# Minibinder substitutions against Nitzschia ribosomal protein S10

Target, ribosomal protein S10 from Nitzschia: MNFKKIKIKLEAFEYSALYLSEKKFINTILKNSLILARLSIINLPVEKKIYCVLRSPHTDKDSREHFEMKKHKKIIYIFYKSNLSIINLLQNTDLKPGVSCSIESF

Starting binder: GKFRFKFDEESDDSFKVTLYREDKPVASFYYNQKDNSFDIEISDEDYFATALKILLKFLSEFEESKSWEDYLKKAKKLSGKLFEEEQ

The two are predicted to dock like this:
């Protein structure tokens, strides 16, 4: 039986959505008959994004405003023993709105 | 059988807590503050689901903490606690 490694990267502007989506993936892992050797959760540094918007288009140059948004990021590594790939199961996990996810297997 | 946490090691940037079933290690929880990373390593496949459930509850309590010192205090407070597997 060979070990398999999966990387899940989660990103969102709302931390609560990111946290709940992380828990959904972990619950999926717990509900399935797979032998987990290692689980790693990495909380990446927050990425700050700055947006410039107009309050009133075309009529007031001084109406520009700057908004700061924080993009939260997490990586989950899963090392497991199985002849079955769980990547399809993880891809079908229902994430919270506003959460972006990428899943890679090695 | 009964599960017990033990605070196994500490460095300037990391600590390790091991979950034992009786006298046998079944899983370990590592935290590294440089990466802000949590690692769970399973040593005994027979108790995977139970060990993971216990360690994830512990991890959730850590994610509510705001300082390294608070993480260490919680980890050391957990040392010696007993958990029943009869559920």
């Amino acid at each position: 039986m060979n070990f398999k490694k999966i990387k899940i990267k989660l990103e969102a502007f709302e931390y609560s959505a990111l946290y709940l989506s992380e828990k959904k993936f972990i619950n999926t892992i717990l509900k399935n008959s797979l032998i987990l050797a290692r689980l790693s959760i990495i909380n990446l540094p927050v990425e700050k994004k700055i947006y410039c918007v107009l309050r009133s288009p075309h009529t007031d140059k001084d109406s520009r405003e700057h908004f700061e948004m924080k993009k939260h990021k997490k990586i989950i590594y899963i090392f497991y023993k199985s002849n079955l790939s769980i990547i399809n199961l993880l891809q079908n996990t229902d994430l919270k709105p506003g959460v972006s996810c990428s899943i890679e297997s090695f | 059988g009964k599960f017990r946490f033990k605070f196994d090691e500490e460095s300037d940037d990391s600590f390790k807590v091991t979950l034992y079933r009786e006298d046998k290690p079944v899983a370990s929880f590592y935290y590294n503050q440089k990466d802000n990373s949590f690692d769970i390593e399973i040593s005994d496949e027979d108790y995977f689901a139970t060990a993971l459930k216990i360690l994830l509850k512990f991890l959730s309590e850590f994610e509510e903490s705001k300082s390294w010192e608070d993480y260490l205090k919680k980890a050391k407070k957990l040392s010696g606690k007993l958990f029943e597997e009869e559920q």

All structures and binding outcomes here were computed predictions, not measurements.

## Mutant 1: F38L+E45K

F38L+E45K seemed to diminish predicted affinity relative to the starting binder, the initial baseline, and was dropped. Binder F38, on strand 4, had made a backbone hydrogen bond with target I41, while loop residue E45 lay against target I35. The mutant could not be placed reliably on the target, and neither the smaller side chain nor the charge reversal could be blamed individually.

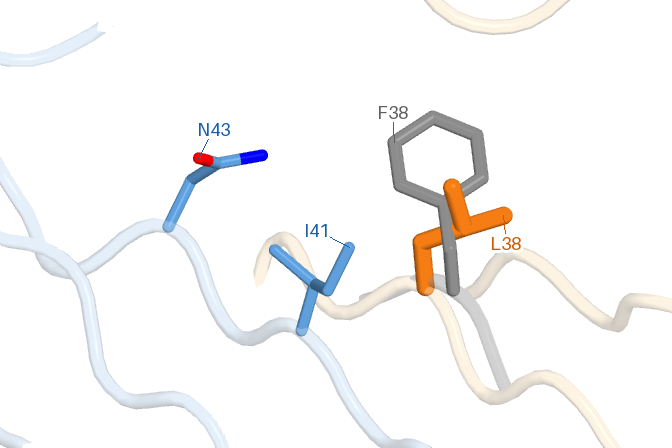
F38L near target I41 and N43, with the old side chain gray, the new one orange and target residues blue. Here and below, any dashes link polar atoms that lie close in one sampled model; the description keeps to bonds found in a majority of the models.

## Mutant 2: I40Y

As a variant of the baseline, I40Y was predicted to be a weaker binder. Binder I40, on strand 4, had paired its backbone with target L39 and packed against that residue. With tyrosine, no dependable binding mode emerged, perhaps because a large ring with a hydroxyl fitted poorly where a compact hydrophobe had been.

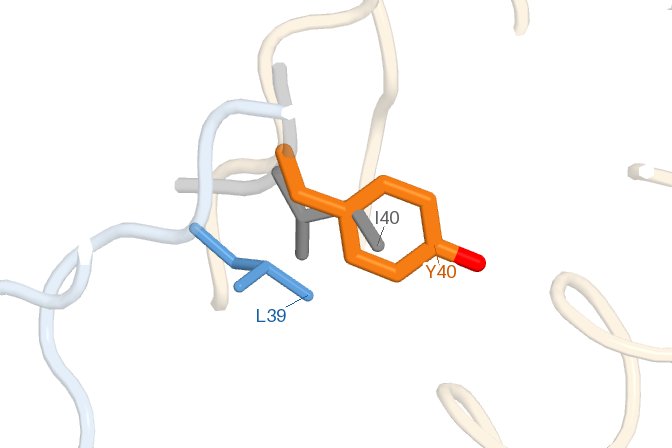
I40Y beside target L39.

## Mutant 3: F48H+K57R

F48H+K57R was predicted to be beneficial for binding and became the baseline. In binder helix 1, F48 had rested on target L36. Histidine, a ring able to hydrogen-bond, instead bonded to the backbone of target loop residue L34 and touched I35. Position 57, in the same helix, made no lasting contact as lysine or arginine, while binder S60 gained a hydrogen bond to target K23. The credit could not be divided between the substitutions.

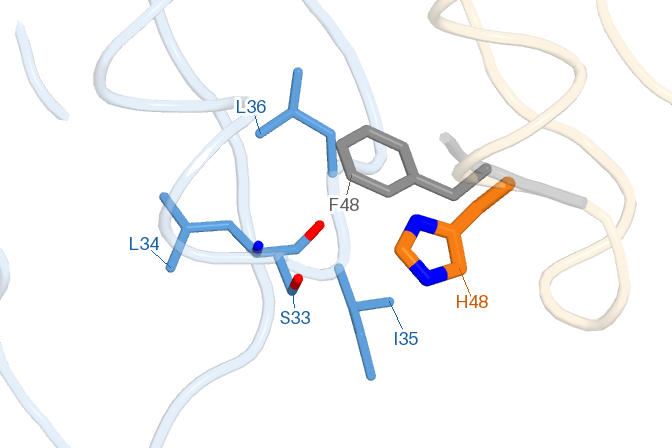
F48H beside target S33, L34, I35 and L36.

## Mutant 4: E45I+L59N

Computationally, the binder carrying E45I+L59N bound far less favorably than the baseline. Binder E45 now had a salt bridge with target K81, which isoleucine lost while still touching target I35. In binder helix 1, N59 only grazed target K23 and I41, as L59 had. Binder E63 also lost its salt bridge to target K23. Lost charge pairing or a polar residue at 59 could have been responsible.

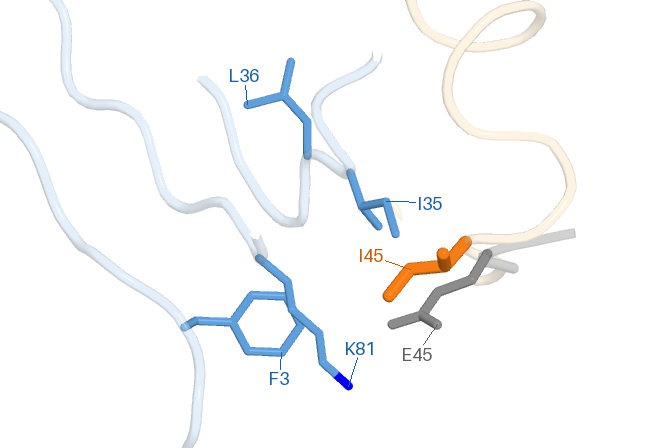
E45I with target F3, I35, L36 and K81.

## Mutant 5: L52D+E63D

The binder bearing L52D+E63D greatly underperformed the baseline in the predictions, and its position on the target was uncertain. In binder helix 1, L52 had packed against target L30 and L36. E63 had touched target Y19 and formed salt bridges with K23 and K74, despite the nearby like charge of E22. Placing a carboxylate between leucines was plausibly costly, although the shorter acid at 63 might also have fallen short of the lysines.

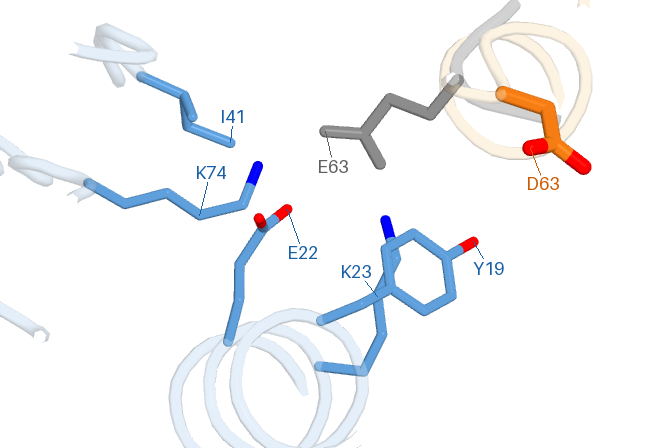
E63D, laid onto the earlier design's pose, with target Y19, E22, K23, I41 and K74.

## Mutant 6: E63Y

E63Y appeared to lower predicted affinity. The binder's tyrosine packed against target Y19 and E22 and hydrogen-bonded to E22 and K74, but gave up glutamate's salt bridges to target K23 and K74. Binder S60 also lost its bond to target K23. Removing the repulsion from target E22 apparently did not make up for these losses.

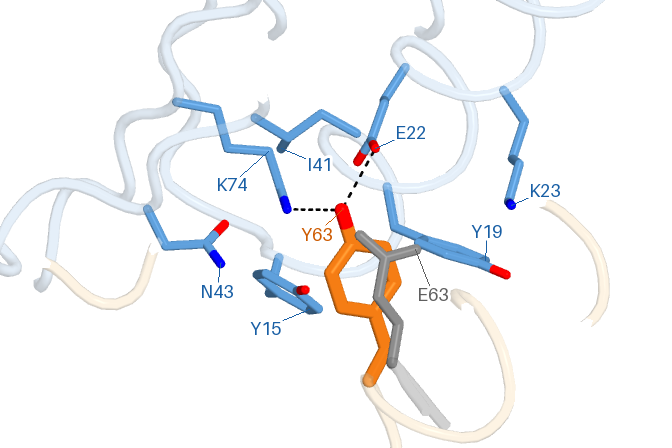
E63Y among target Y15, Y19, E22, K23, I41, N43 and K74.

## Mutant 7: I40Q

I40Q was modelled as a much weaker binder than the baseline, with no trustworthy bound arrangement. Glutamine could in principle have kept the backbone bond to target L39, but it replaced a hydrophobic contact with a polar amide. Together with I40Y, this suggested that the site preferred a compact, nonpolar side chain, perhaps also a β-branched one that favors strands.

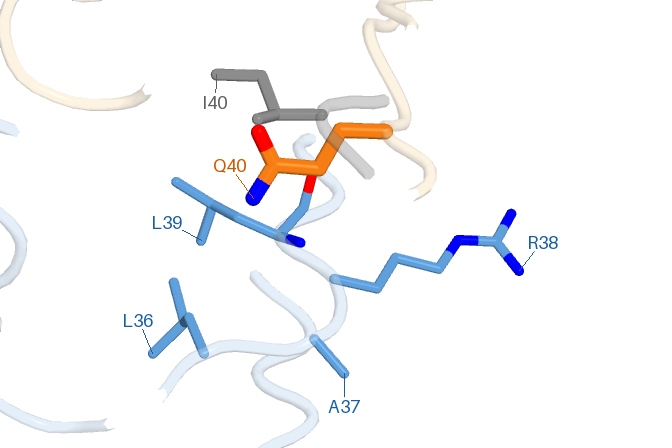
I40Q, laid onto the earlier design's pose, with target L36, A37, R38 and L39.

## Mutant 8: S37E+F38L

S37E+F38L was expected to be highly detrimental to binding, and the model did not settle on a convincing complex. Binder S37 had touched target I42, next to the backbone bond between binder F38 and target I41. A charge beside isoleucine may have been unwelcome. F38L had now appeared in both this mutant and the first, which cast suspicion on losing the ring without isolating it.

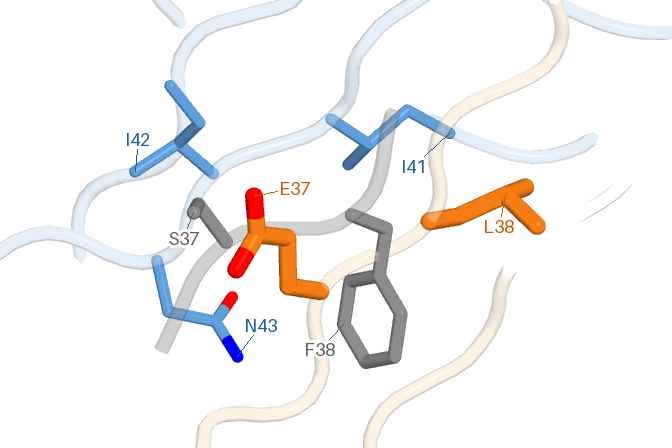
S37E and F38L opposite target I41, I42 and N43.

## Mutant 9: E45Y+L59A

In the calculations, the binder carrying E45Y+L59A bound unfavorably compared with the baseline. Binder Y45 spread across target I35, L36 and A37 but lost the salt bridge to K81, and A59 lacked leucine's light contact with target K23 and I41. Binder I40 stopped packing on target L39, and binder E63 lost its bridge to target K23. Broader aromatic contact evidently did not compensate.

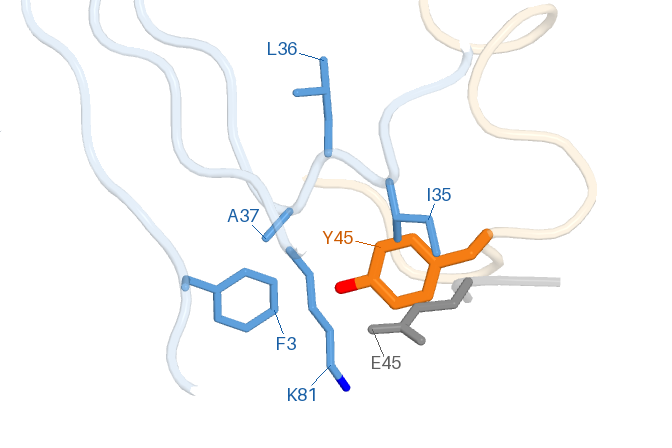
E45Y with target F3, I35, L36, A37 and K81.

## Mutant 10: H48A

The binder bearing H48A was predicted to perform about like the baseline, so histidine stayed. Alanine gave up both the hydrogen bond to target L34 and the contact with I35. Those interactions therefore seemed dispensable, and the gain in mutant 3 might have come from removing phenylalanine or from K57R.

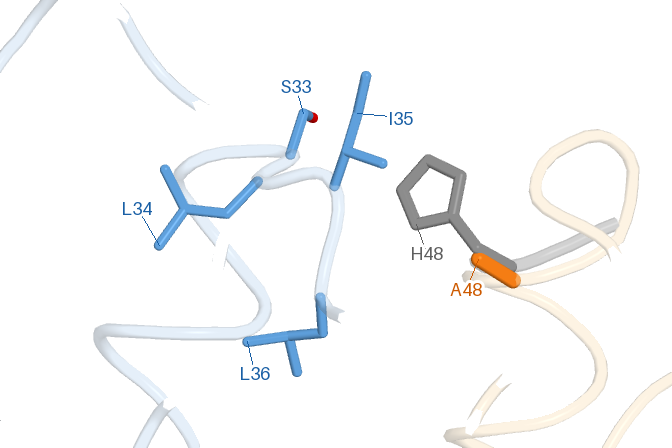
H48A beside target S33, L34, I35 and L36.

## Mutant 11: S37Q

S37Q seemed to enhance predicted affinity and was carried forward. Like serine, the binder's glutamine lay against target I42. Neighboring binder N36 exchanged a hydrogen bond involving backbone for a side-chain one with target N43, while binder S60 and E63 lost their links to target K23. These shifts offered no clear explanation for the gain.

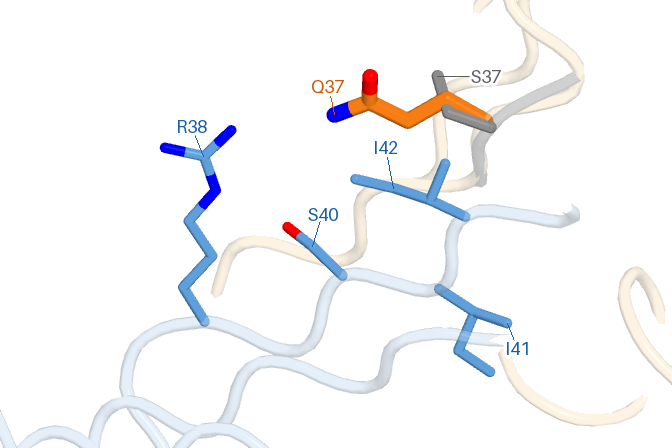
S37Q near target R38, S40, I41 and I42.

## Mutant 12: L52D+E63R

As a variant of the baseline, L52D+E63R was a far weaker binder by prediction, and no reliable complex was found. Aspartate again replaced the binder leucine that met target L30 and L36. Arginine replaced binder E63, which now hydrogen-bonded to target Y15 and packed against Y15 and Y19. L52D was a likely culprit in both mutants containing it, but position 63 had changed each time too.

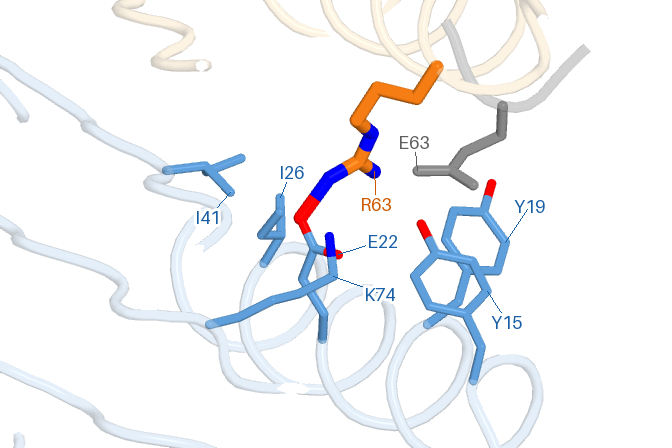
E63R among target Y15, Y19, E22, I26, I41 and K74.

## Mutant 13: Q37S+L59I

Q37S+L59I was predicted to be strongly detrimental relative to the baseline. Binder S37 still touched target I42, but I59 lost the packing that L59 now made against target I41. Binder N36 reverted to its earlier bonding with target N43, binder E41 lost a salt bridge to target R38, and binder E63 left target Y19. New packing by binder I42 on target A37 and binder L56 on target L39 apparently fell short. Isoleucine's β-branch may have suited the helix poorly, though the reversion could also have contributed.

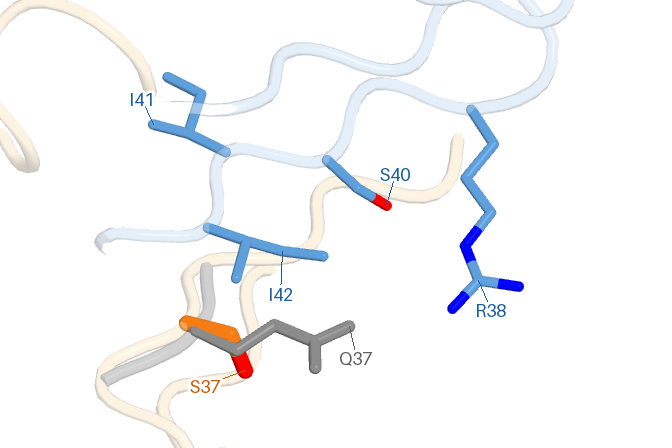
Q37S near target R38, S40, I41 and I42.

## Mutant 14: Q37S+S60D

Computationally, the binder carrying Q37S+S60D bound favorably compared with the baseline and replaced it. Binder S37 kept the contact with target I42. In binder helix 1, S60 had no persistent partner, whereas D60 hydrogen-bonded to target Y19, a natural match of carboxylate and phenol. Target R38 gained packing from binder D39 and lost its bridge to binder E41. This design differed from mutant 3 only by S60D and surpassed that design's successor, which pointed to the aspartate as the helpful change.

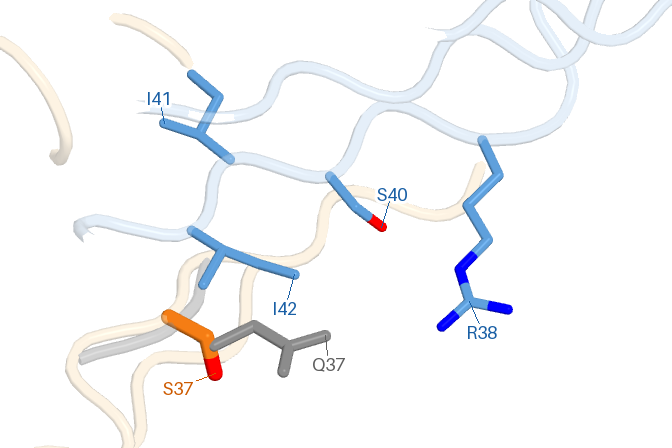
Q37S opposite target R38, S40, I41 and I42.

## Mutant 15: L56M

The binder bearing L56M fell far below the baseline in predicted binding. In binder helix 1, methionine touched target I26 just as leucine had, but the strand contacts shifted. Binder N36 lost a hydrogen bond to target N43, binder F38 its packing on target I41, and binder D39 its packing on target R38. Binder I42 gained contact with target A37, and binder E63 approached both target K74 and the like-charged E22. The longer, more flexible side chain may have changed how the binder sat.

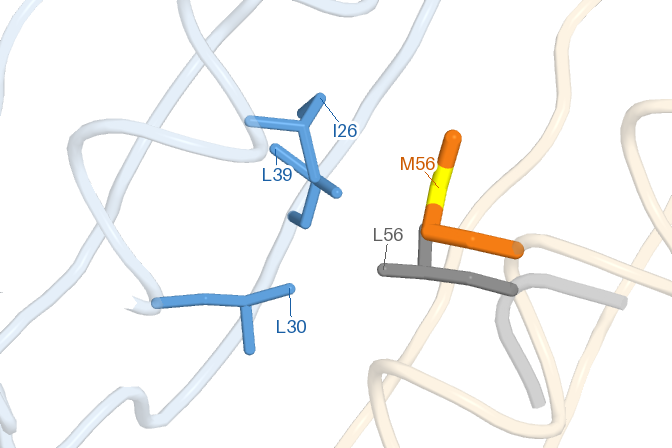
L56M with target I26, L30 and L39.

## Mutant 16: L59I+D70E

L59I+D70E appeared to diminish predicted affinity sharply. Binder I59 again lost contact with target I41, while position 70, in binder helix 2, had no steady target contact with either acid. Binder N36, F38 and D39 suffered the same losses as with L56M, although binder E63 gained a bridge to target K74. L59I was the likelier cause, but it was never tested alone.

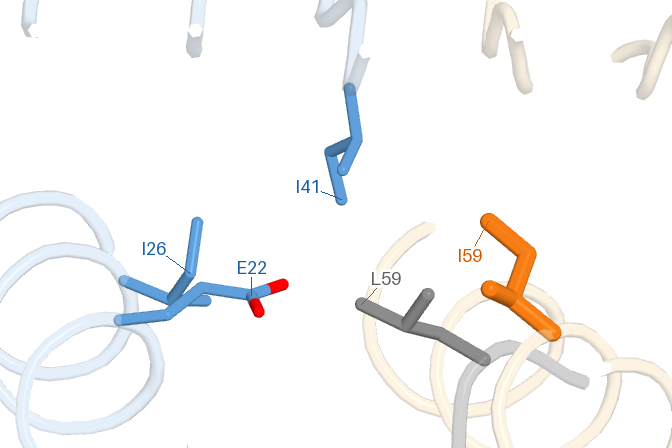
L59I with target E22, I26 and I41.

## The final design and what the target favored

Mutant 14 was the best design overall. It retained F48H, K57R and S60D, had a confidently modelled interface, and was predicted to bind far better than the starting binder.

Final binder: GKFRFKFDEESDDSFKVTLYREDKPVASFYYNQKDNSFDIEISDEDYHATALKILLRFLDEFEESKSWEDYLKKAKKLSGKLFEEEQ

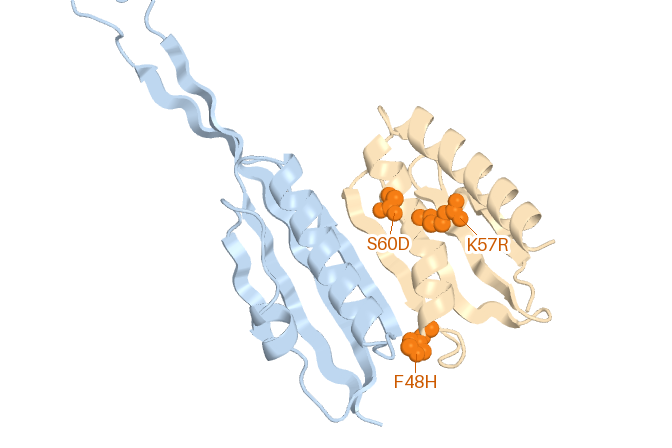
The final complex, with the target pale blue, the binder pale orange and side chains differing from the start as orange spheres.

The predictions favored an interface built on strand pairing, with binder N36, F38, I40 and I42 bonding to the backbone of target N43, I41, L39 and A37, respectively. Binder D39 added a salt bridge to target R38 and a hydrogen bond to S40. Isoleucine was preferred at binder position 40 and, less certainly, phenylalanine at 38.

Along helix 1, the predictions favored leucines at binder positions 52, 56 and 59, facing target L30 and L36, I26, and I41, respectively. Acidic side chains suited the margins: binder E45 by target K81, D60 by target Y19, and E63 by target Y15 and Y19. Binder position 48 accepted histidine or alanine, and 37 serine or glutamine.

The predictions argued against tyrosine or glutamine at binder position 40, methionine at 56 and tyrosine at 63. On evidence from paired substitutions only, they also discouraged a charge at 52, losing the acid at 45, and replacing F38 or L59, even with similar hydrophobes.